Q: What surface of the target does the binder cover?

A: The target is a glutaredoxin domain-containing protein from Dermanyssoidea mites, and the binder, a nanobody, covers two helical stretches and the loops beside them. All structures and effects here come from computed predictions rather than measurements.

Q: The target sequence is: MDKYLLSAAAVSVVSFYIAARFHKKNRVKMAARQVVNDLIAKNALVVFSKTTCPYCQMVYSILVSDIKAEARFVQLDKRKDGPLIQDVLQEMTGSRSVPKVFVRGSFIGTGDDTRALYENGKLVGILAKAGVKMAQESKL

The starting binder is: QVQLQESGGGLVQPGGSLRLSCAASGTISSIKLMGWYRQAPGKERELVASINKGGNTYYAESVEGRFTISRDNVKNTLYLQMNSLKPEDTAMYYCRDFRRDSWGQGTQVTVSS

A model of the two together, with the target as the first chain:
């Protein structure tokens, strides 16, 4: 008789624990989604990146070194919420891979996509139409 | 370091044509991206056209169909053929090597009746 009462109490405690963990997981994921949405809304050109990623260095070379585009690089390996941001990016783009390049909130591709767009001449046009600065305001 | 010198600007009537030249002091065949910018009085410098090493081009919407960018790797010269010129094309025009962030001194284009 008492073991059935204890068993029912144990099931109730486990059910509360599972529900509490589910709600916390949803709040944390929602916060990461807001971070991603804010980054892509505030910056005409955003790259989600890792400092140790060779493809991310290639995208940096194309966008910053070759084109002089004003780009926001978000280094996920330097952020505590980096893994959660990658989960959000997977939902948005279909993979966790970096780099992920966004122009005016739209996902335009990965490292290979960015290289292809650069080589075929489309990348400058995409950035220019989005209002990404590629000219310094300075004296010559 | 490559130095750039623009020429070919001038005064032209609406509907007229000009060809701008940008002579480079060195070899341009290895330059990945070059372009033409313009700056009208009181405005920011804007990208007009670009051409990559492979010959693929970009044009600003305001000039597409009227302007043609090209490069001559033998003469080490970048060109901008400007047709059907309008008063709003009036500006100082600059040649740029993007990666080196090298600019010419500019050539004035004035479209006025």
């Amino acid at each position: 008789m008492d073991k059935y009462l204890l068993s029912a109490a144990a099931v109730s405690v486990v059910s509360f624990y599972i529900a509490a963990r589910f709600h916390k997981k949803n709040r944390v994921k929602m916060a990461a989604r807001q971070v991603v949405n804010d980054l892509i809304a505030k910056n005409a050109l955003v790259v989600f990146s890792k400092t140790t990623c060779p493809y991310c260095q290639m995208v940096y070379s194309i966008l910053v070194s070759d084109i002089k585009a004003e780009a926001r690089f978000v280094q996920l390996d330097k952020r505590k919420d980096g893994p959660l941001i990658q989960d959000v990016l997977q939902e948005m783009t279909g993979s966790r891979s970096v780099p992920k390049v966004f122009v005016r909130g739209s996902f335009i591709g990965t490292g290979d996509d960015t290289r292809a767009l650069y080589e075929n001449g489309k990348l400058v046009g995409i950035l220019a139409k989005a209002g990404v600065k590629m000219a310094q305001e300075s004296k010559l | 370091q490559v130095q750039l010198q623009e020429s070919g600007g001038g005064l032209v009537q609406p509907g007229g044509s000009l060809r701008l030249s940008c002579a480079a002091s060195g070899t341009i065949s290895s330059i990945k991206l070059m372009g033409w910018y313009r700056q009208a009085p009181g405005k920011e410098r804007e990208l007009v056209a670009s051409i990559n090493k492979g010959g693929n081009t970009y044009y600003a919407e305001s000039v597409e169909g009227r302007f043609t960018i090209s490069r001559d790797n033998v003469k080490n010269t970048l060109y901008l053929q400007m047709n059907s010129l309008k008063p709003e094309d009036t500006a100082m025009y600059y040649c740029r090597d993007f990666r080196r962030d090298s600019w010419g001194q500019g050539t004035q284009v004035t479209v006025s009746s």

Counting sequentially along each chain, without antibody numbering, what touches what?

A: In the binder's CDR1, K32 forms a salt bridge with target D66, and L33 rests on target V124. CDR2 meets the target between Y118 and A128, while CDR3 lies along target D66, I67 and K68. Binder Y37 and R96 hydrogen-bond to the backbone of target M134.

Q: Is L to F at position 33 predicted to weaken or strengthen the binder's grip?

A: Weaken it. Binder L33 sits against target V124, and with phenylalanine there is no reliable pose. Both side chains are hydrophobic, so the site may be selective for leucine's shape.

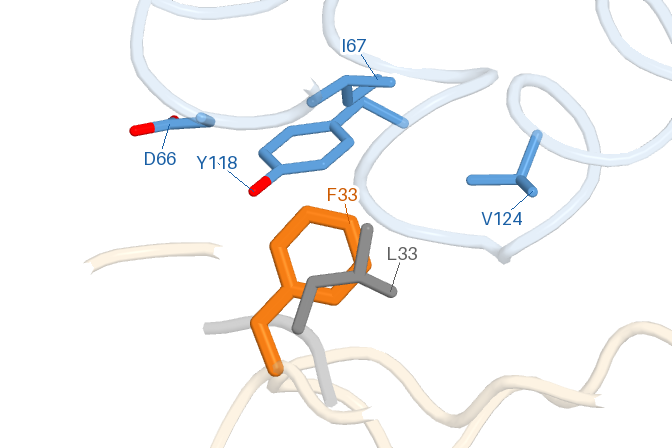
L to F at position 33, overlaid on the earlier pose near target I67 and V124, with the old side chain gray, the new one orange and target residues blue. Here and below, any dashes link polar atoms that lie close in one sampled model; only those that persist from model to model count as bonds in the text.

Q: With F to Y at position 98 and D to Y at position 101, is affinity expected to fall or rise?

A: To fall. Binder F98 lies against target I67 and binder D101 against target K68, but the variant cannot be placed with confidence. A hydroxyl may be unwelcome beside isoleucine, or a ring too bulky at 101; the two effects cannot be separated.

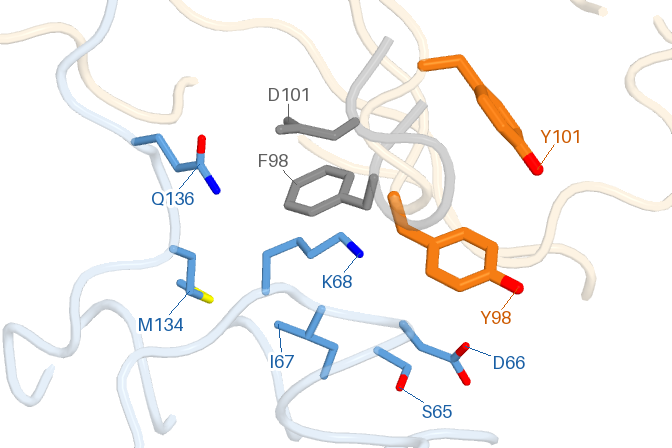
F to Y at position 98 and D to Y at position 101, overlaid on the earlier pose near target I67 and K68.

Q: True or false: with R to L at position 99, predicted binding falls below that of the best design so far.

A: True. Binder R99 forms a salt bridge with target D66, and its backbone hydrogen-bonds to target K68. With leucine the pose becomes uncertain, probably because a hydrocarbon side chain cannot pair with the aspartate.

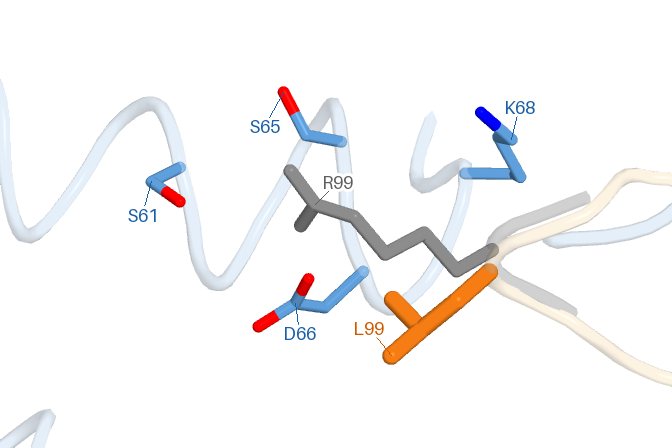
R to L at position 99, overlaid on the earlier pose near target D66 and K68.

Q: Is the variant with I to L at position 28 and D to N at position 101 a predicted improvement?

A: Yes, and both replacements carry forward. Binder position 28, in CDR1, makes no lasting contact with either residue. At 101, aspartate rests on target K68, whereas the uncharged asparagine only brushes target K68 and E137. These contacts do not explain the gain, and this pair alone cannot assign the credit.

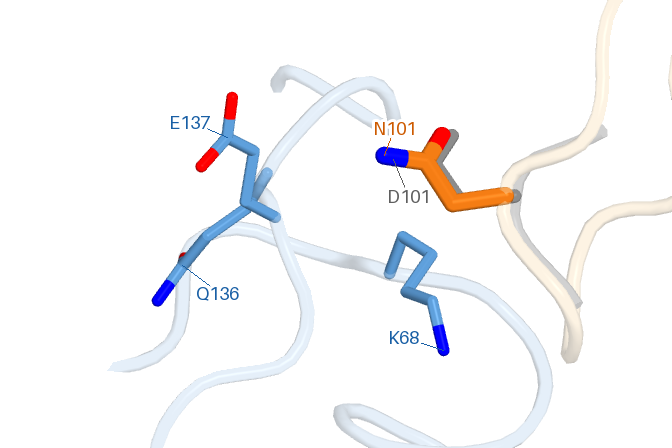
D to N at position 101, near target K68, Q136 and E137.

Q: Do N to D at position 56 and R to M at position 99 loosen or tighten the modelled grip?

A: They loosen it greatly. Binder N56 hydrogen-bonds to the backbone of target E119 and leans on target N120, while binder R99 pairs with target D66. No dependable pose remains. Methionine cannot form the salt bridge, and aspartate brings a negative charge near E119, so either could contribute.

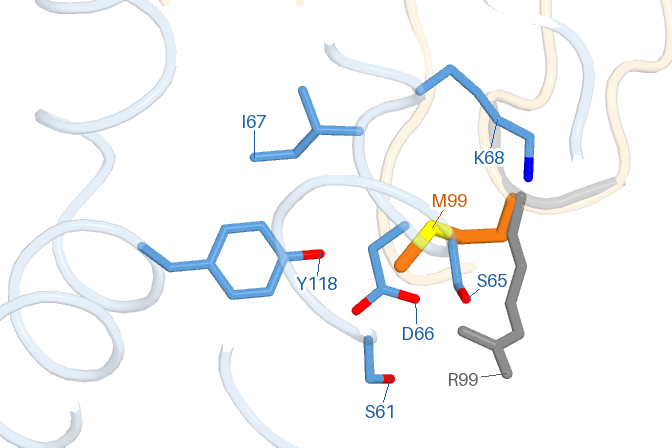
R to M at position 99, overlaid on the earlier pose near target D66 and K68.

Q: Does predicted affinity drop or climb with S to A at position 50 and R to S at position 96?

A: It drops sharply. Binder S50, in CDR2, only grazes target V124, but binder R96, in CDR3, lies against target K68 and hydrogen-bonds to the M134 backbone. The variant has no settled placement. Serine may be too short to do arginine's job, though the alanine could also matter.

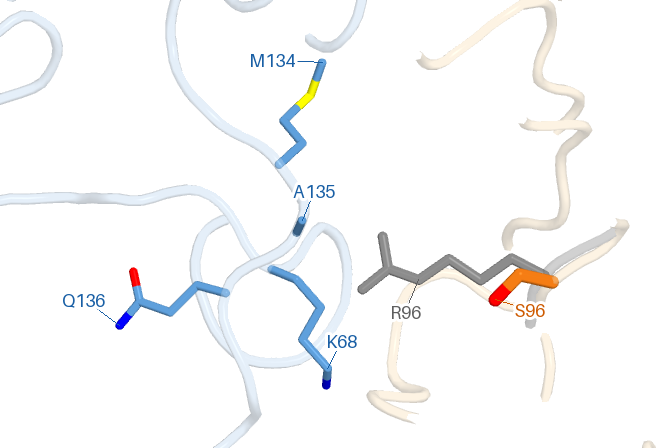
R to S at position 96, overlaid on the earlier pose near target K68 and M134.

Q: True or false: with Y to K at position 58, the binder is expected to bind less well than the best design so far.

A: True, far less well. Binder Y58, in CDR2, covers target V124, G125 and A128, and with lysine the pose is unresolved. A long, charged side chain may be a poor match for this patch of small, uncharged helix residues.

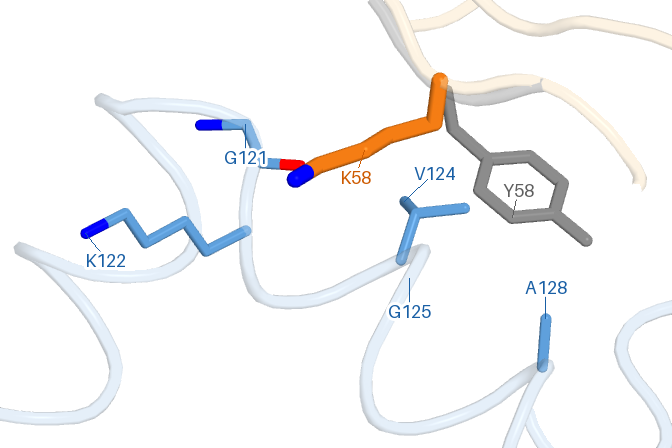
Y to K at position 58, overlaid on the earlier pose near target V124, G125 and A128.

Q: Does N to T at position 52 improve on the best design so far in the predictions?

A: Yes, greatly, and it is kept. Binder N52, in CDR2, hydrogen-bonds to the backbone of target Y118 and E119, whereas threonine only lightly meets those two and target G121. The contacts do not account for the gain, although a compact, branched side chain might seat the loop better.

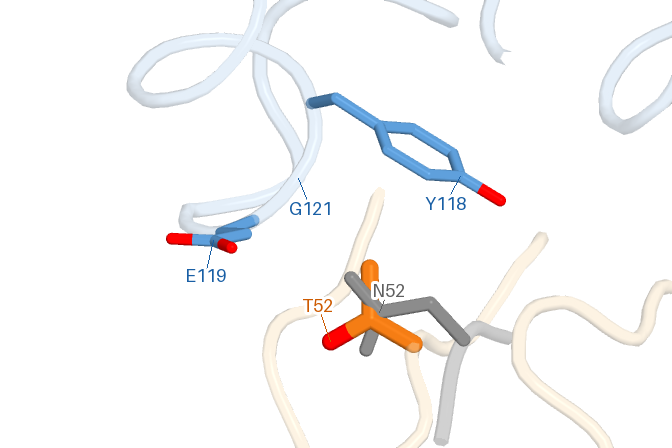
N to T at position 52, near target Y118, E119 and G121.

Q: Should L to D at position 33 and R to Y at position 99 weaken or strengthen the computed grip?

A: Weaken it severely. Binder L33 rests on target V124, and binder R99 now lies along target S65 and D66, keeping its salt bridge and backbone hydrogen bonds. The variant finds no convincing pose. It puts a charge against valine and removes the one facing aspartate, and both are plausible costs.

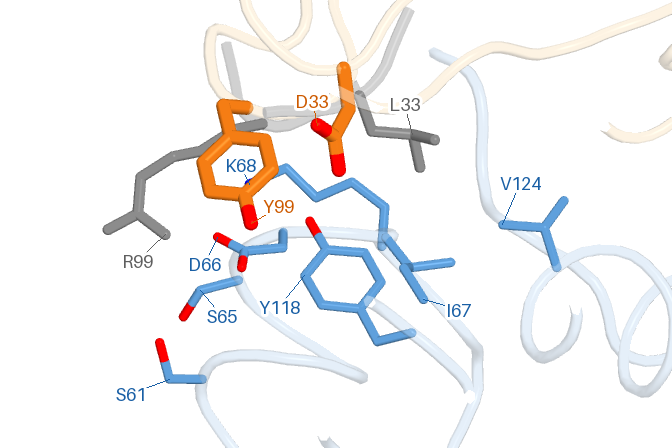
L to D at position 33 and R to Y at position 99, overlaid on the earlier pose near target D66 and V124.

Q: Does N to S at position 101 lose or gain predicted affinity?

A: It loses a great deal. Binder N101 only skims target K68, A135, Q136 and E137, yet serine leaves the pose in doubt. Such faint contacts do not explain so large a loss.

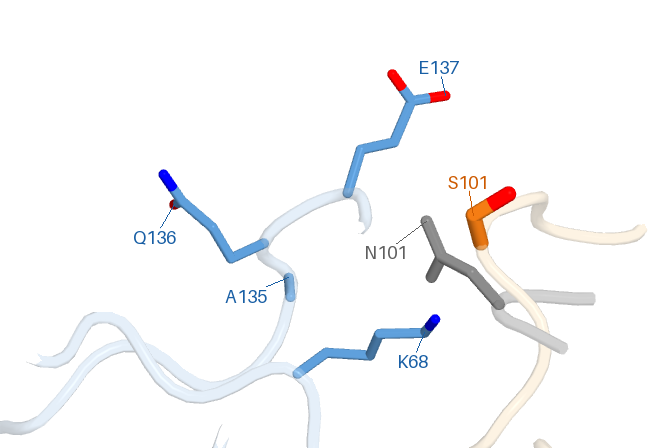
N to S at position 101, near target K68, A135, Q136 and E137.

Q: True or false: L to I at position 33 with N to S at position 56 lowers predicted binding.

A: True, by a wide margin. Binder L33 meets target V124 and binder N56 meets target E119 and N120, but the variant has no trustworthy placement. Isoleucine branches closer to the backbone than leucine and may fit differently, though the serine cannot be ruled out.

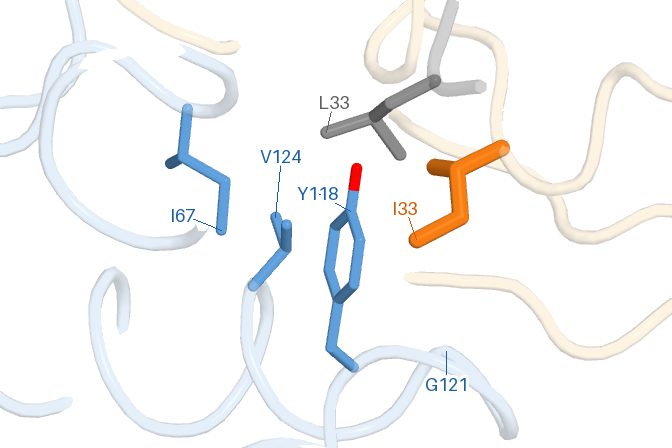
L to I at position 33, near target I67, Y118 and V124.

Q: Is K to Y at position 32 with R to S at position 96 a predicted step forward?

A: No, a large step backward. Binder K32 pairs with target D66, and binder R96 now hydrogen-bonds to the backbone of target M134 and A135. Tyrosine has no positive charge and serine has little reach, which could each explain why no firm pose emerges.

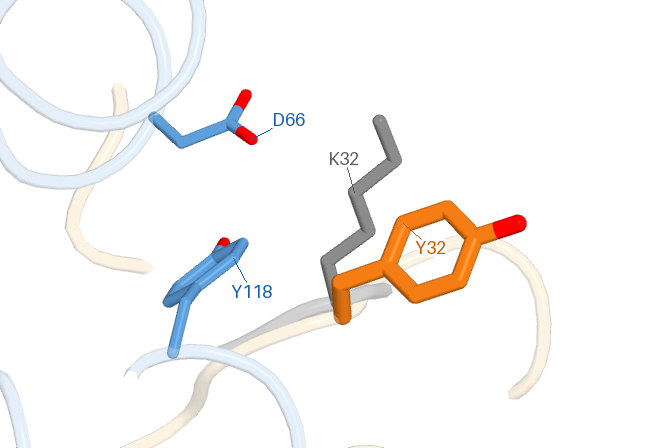
K to Y at position 32, overlaid on the earlier pose near target D66 and Y118.

Q: Do L to I at position 33 and S to R at position 50 slacken or tighten the predicted grip?

A: They slacken it greatly. Binder L33 presses on target V124 and binder S50 just reaches it, while the variant's position is uncertain. Arginine may crowd that hydrophobic spot, but the isoleucine again comes with a partner, so neither can be singled out.

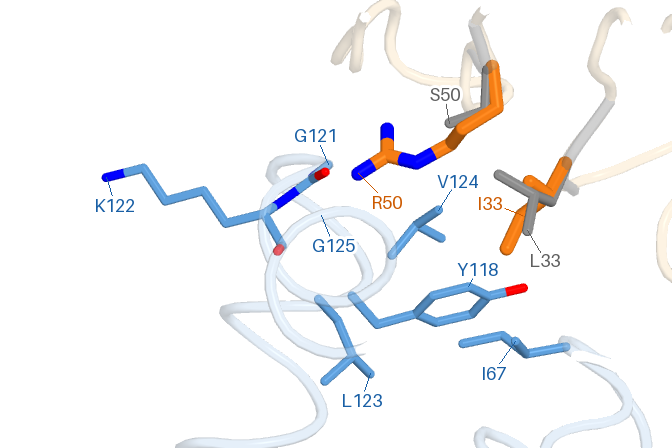
L to I at position 33 and S to R at position 50, overlaid on the earlier pose near target Y118 and V124.

Q: With N to G at position 56 and Y to N at position 58, is affinity expected to go down or up?

A: Up, and both replacements are retained. Binder G56 gives up the hydrogen bond to target E119 and only brushes E119, N120 and G121. Binder N58 rests on target G125, as the tyrosine does by this stage. Elsewhere, binder L33 gains target I67, binder T52 hydrogen-bonds to the target's E119 backbone, and binder E61 forms a salt bridge with target K129. The smaller pair may let the binder settle closer, though neither replacement can take the credit alone.

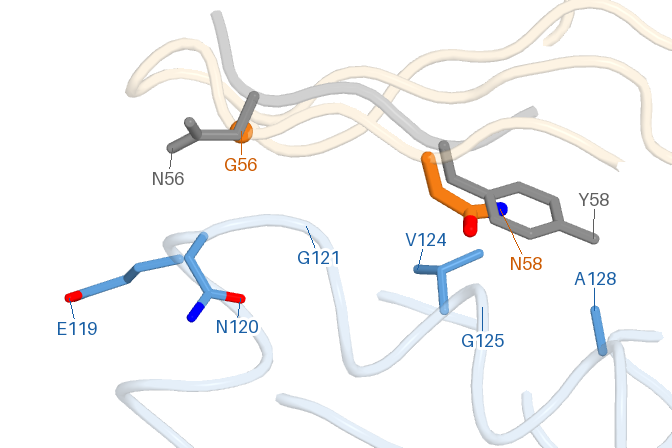
N to G at position 56 and Y to N at position 58, near target E119, N120 and G125.

Q: True or false: G to R at position 56 with R to E at position 99 falls short of the best design so far in predicted binding.

A: True, far short. Binder G56 lies lightly against target E119 to G121, and binder R99 pairs with target D66. The variant yields no credible pose. Glutamate would be expected to repel D66, and arginine may not fit where glycine sits.

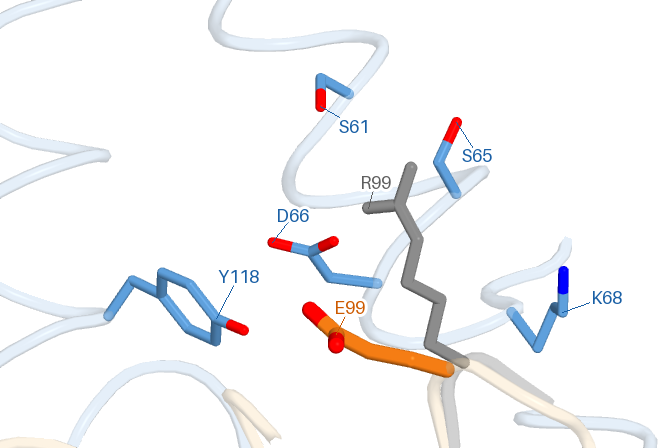
R to E at position 99, overlaid on the earlier pose near target S65, D66 and K68.

Q: Is L to I at position 28 an improvement in modelled binding?

A: No, it is on par, and leucine stays. Neither residue keeps steady contact with the target. Since this reversal makes little difference, the earlier paired gain probably comes from binder N101.

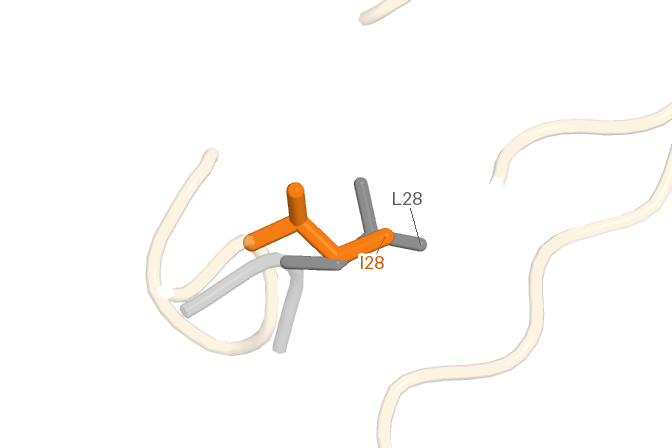
L to I at position 28, with no target residue close enough to draw.

Q: Do N to T at position 58 and N to F at position 101 weaken or strengthen the expected grip?

A: They weaken it greatly. Binder N58 sits on target G125 and binder N101 grazes target Q136, while the variant cannot be positioned reliably. Threonine's branch may fit poorly against the helix, or the ring may crowd the loop.

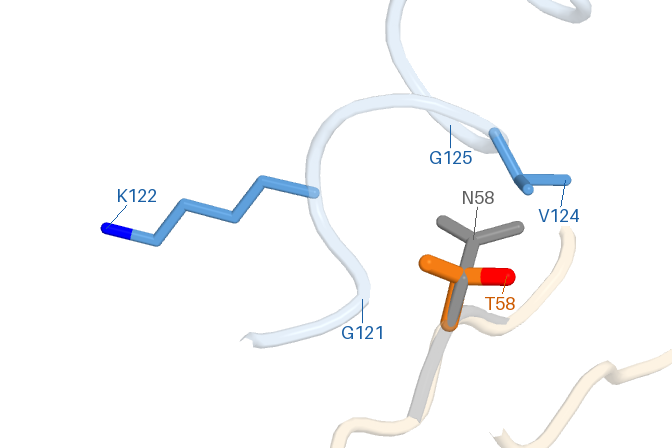
N to T at position 58, overlaid on the earlier pose near target V124 and G125.

Q: Which design comes out best overall?

A: The one combining I to L at position 28, N to T at position 52, N to G at position 56, Y to N at position 58 and D to N at position 101. It has a confident modelled interface and is predicted to bind far better than the start.

Its sequence is: QVQLQESGGGLVQPGGSLRLSCAASGTLSSIKLMGWYRQAPGKERELVASITKGGGTNYAESVEGRFTISRDNVKNTLYLQMNSLKPEDTAMYYCRDFRRNSWGQGTQVTVSS

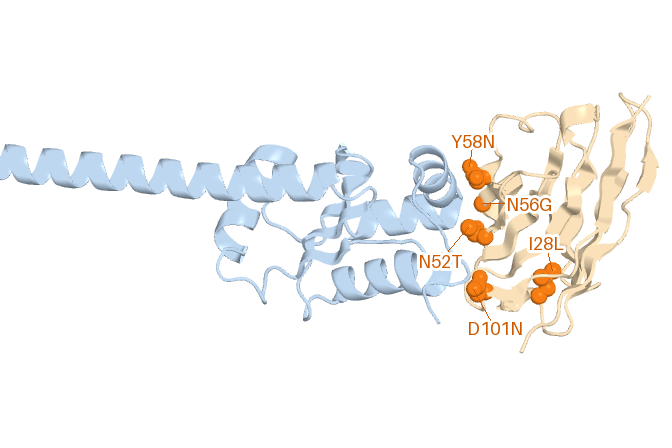
The whole final complex, with the target pale blue, the binder pale orange and side chains that differ from the start as orange spheres.

Q: What does this target want from a binder?

A: The predictions favor arginine at binder position 99 to pair with target D66, with hydrophobic L33 and F98 against target I67 and L33 also covering V124. In CDR2 they favor compact residues: T52 against target Y118 and E119, and G56 together with N58, which rests on target G125. Binder R96 reaches the target's M134 backbone, while framework E61 and W103 meet target K129 and Q136. Asparagine is preferred at binder position 101 despite its faint contacts.

On the binder, the predictions argue against removing the positive charge at 99, phenylalanine at 33, lysine at 58 and serine at 101. Other replacements at 33, and those at 32, 50, 96 and 98, lose only in pairs, so the case against each is less certain.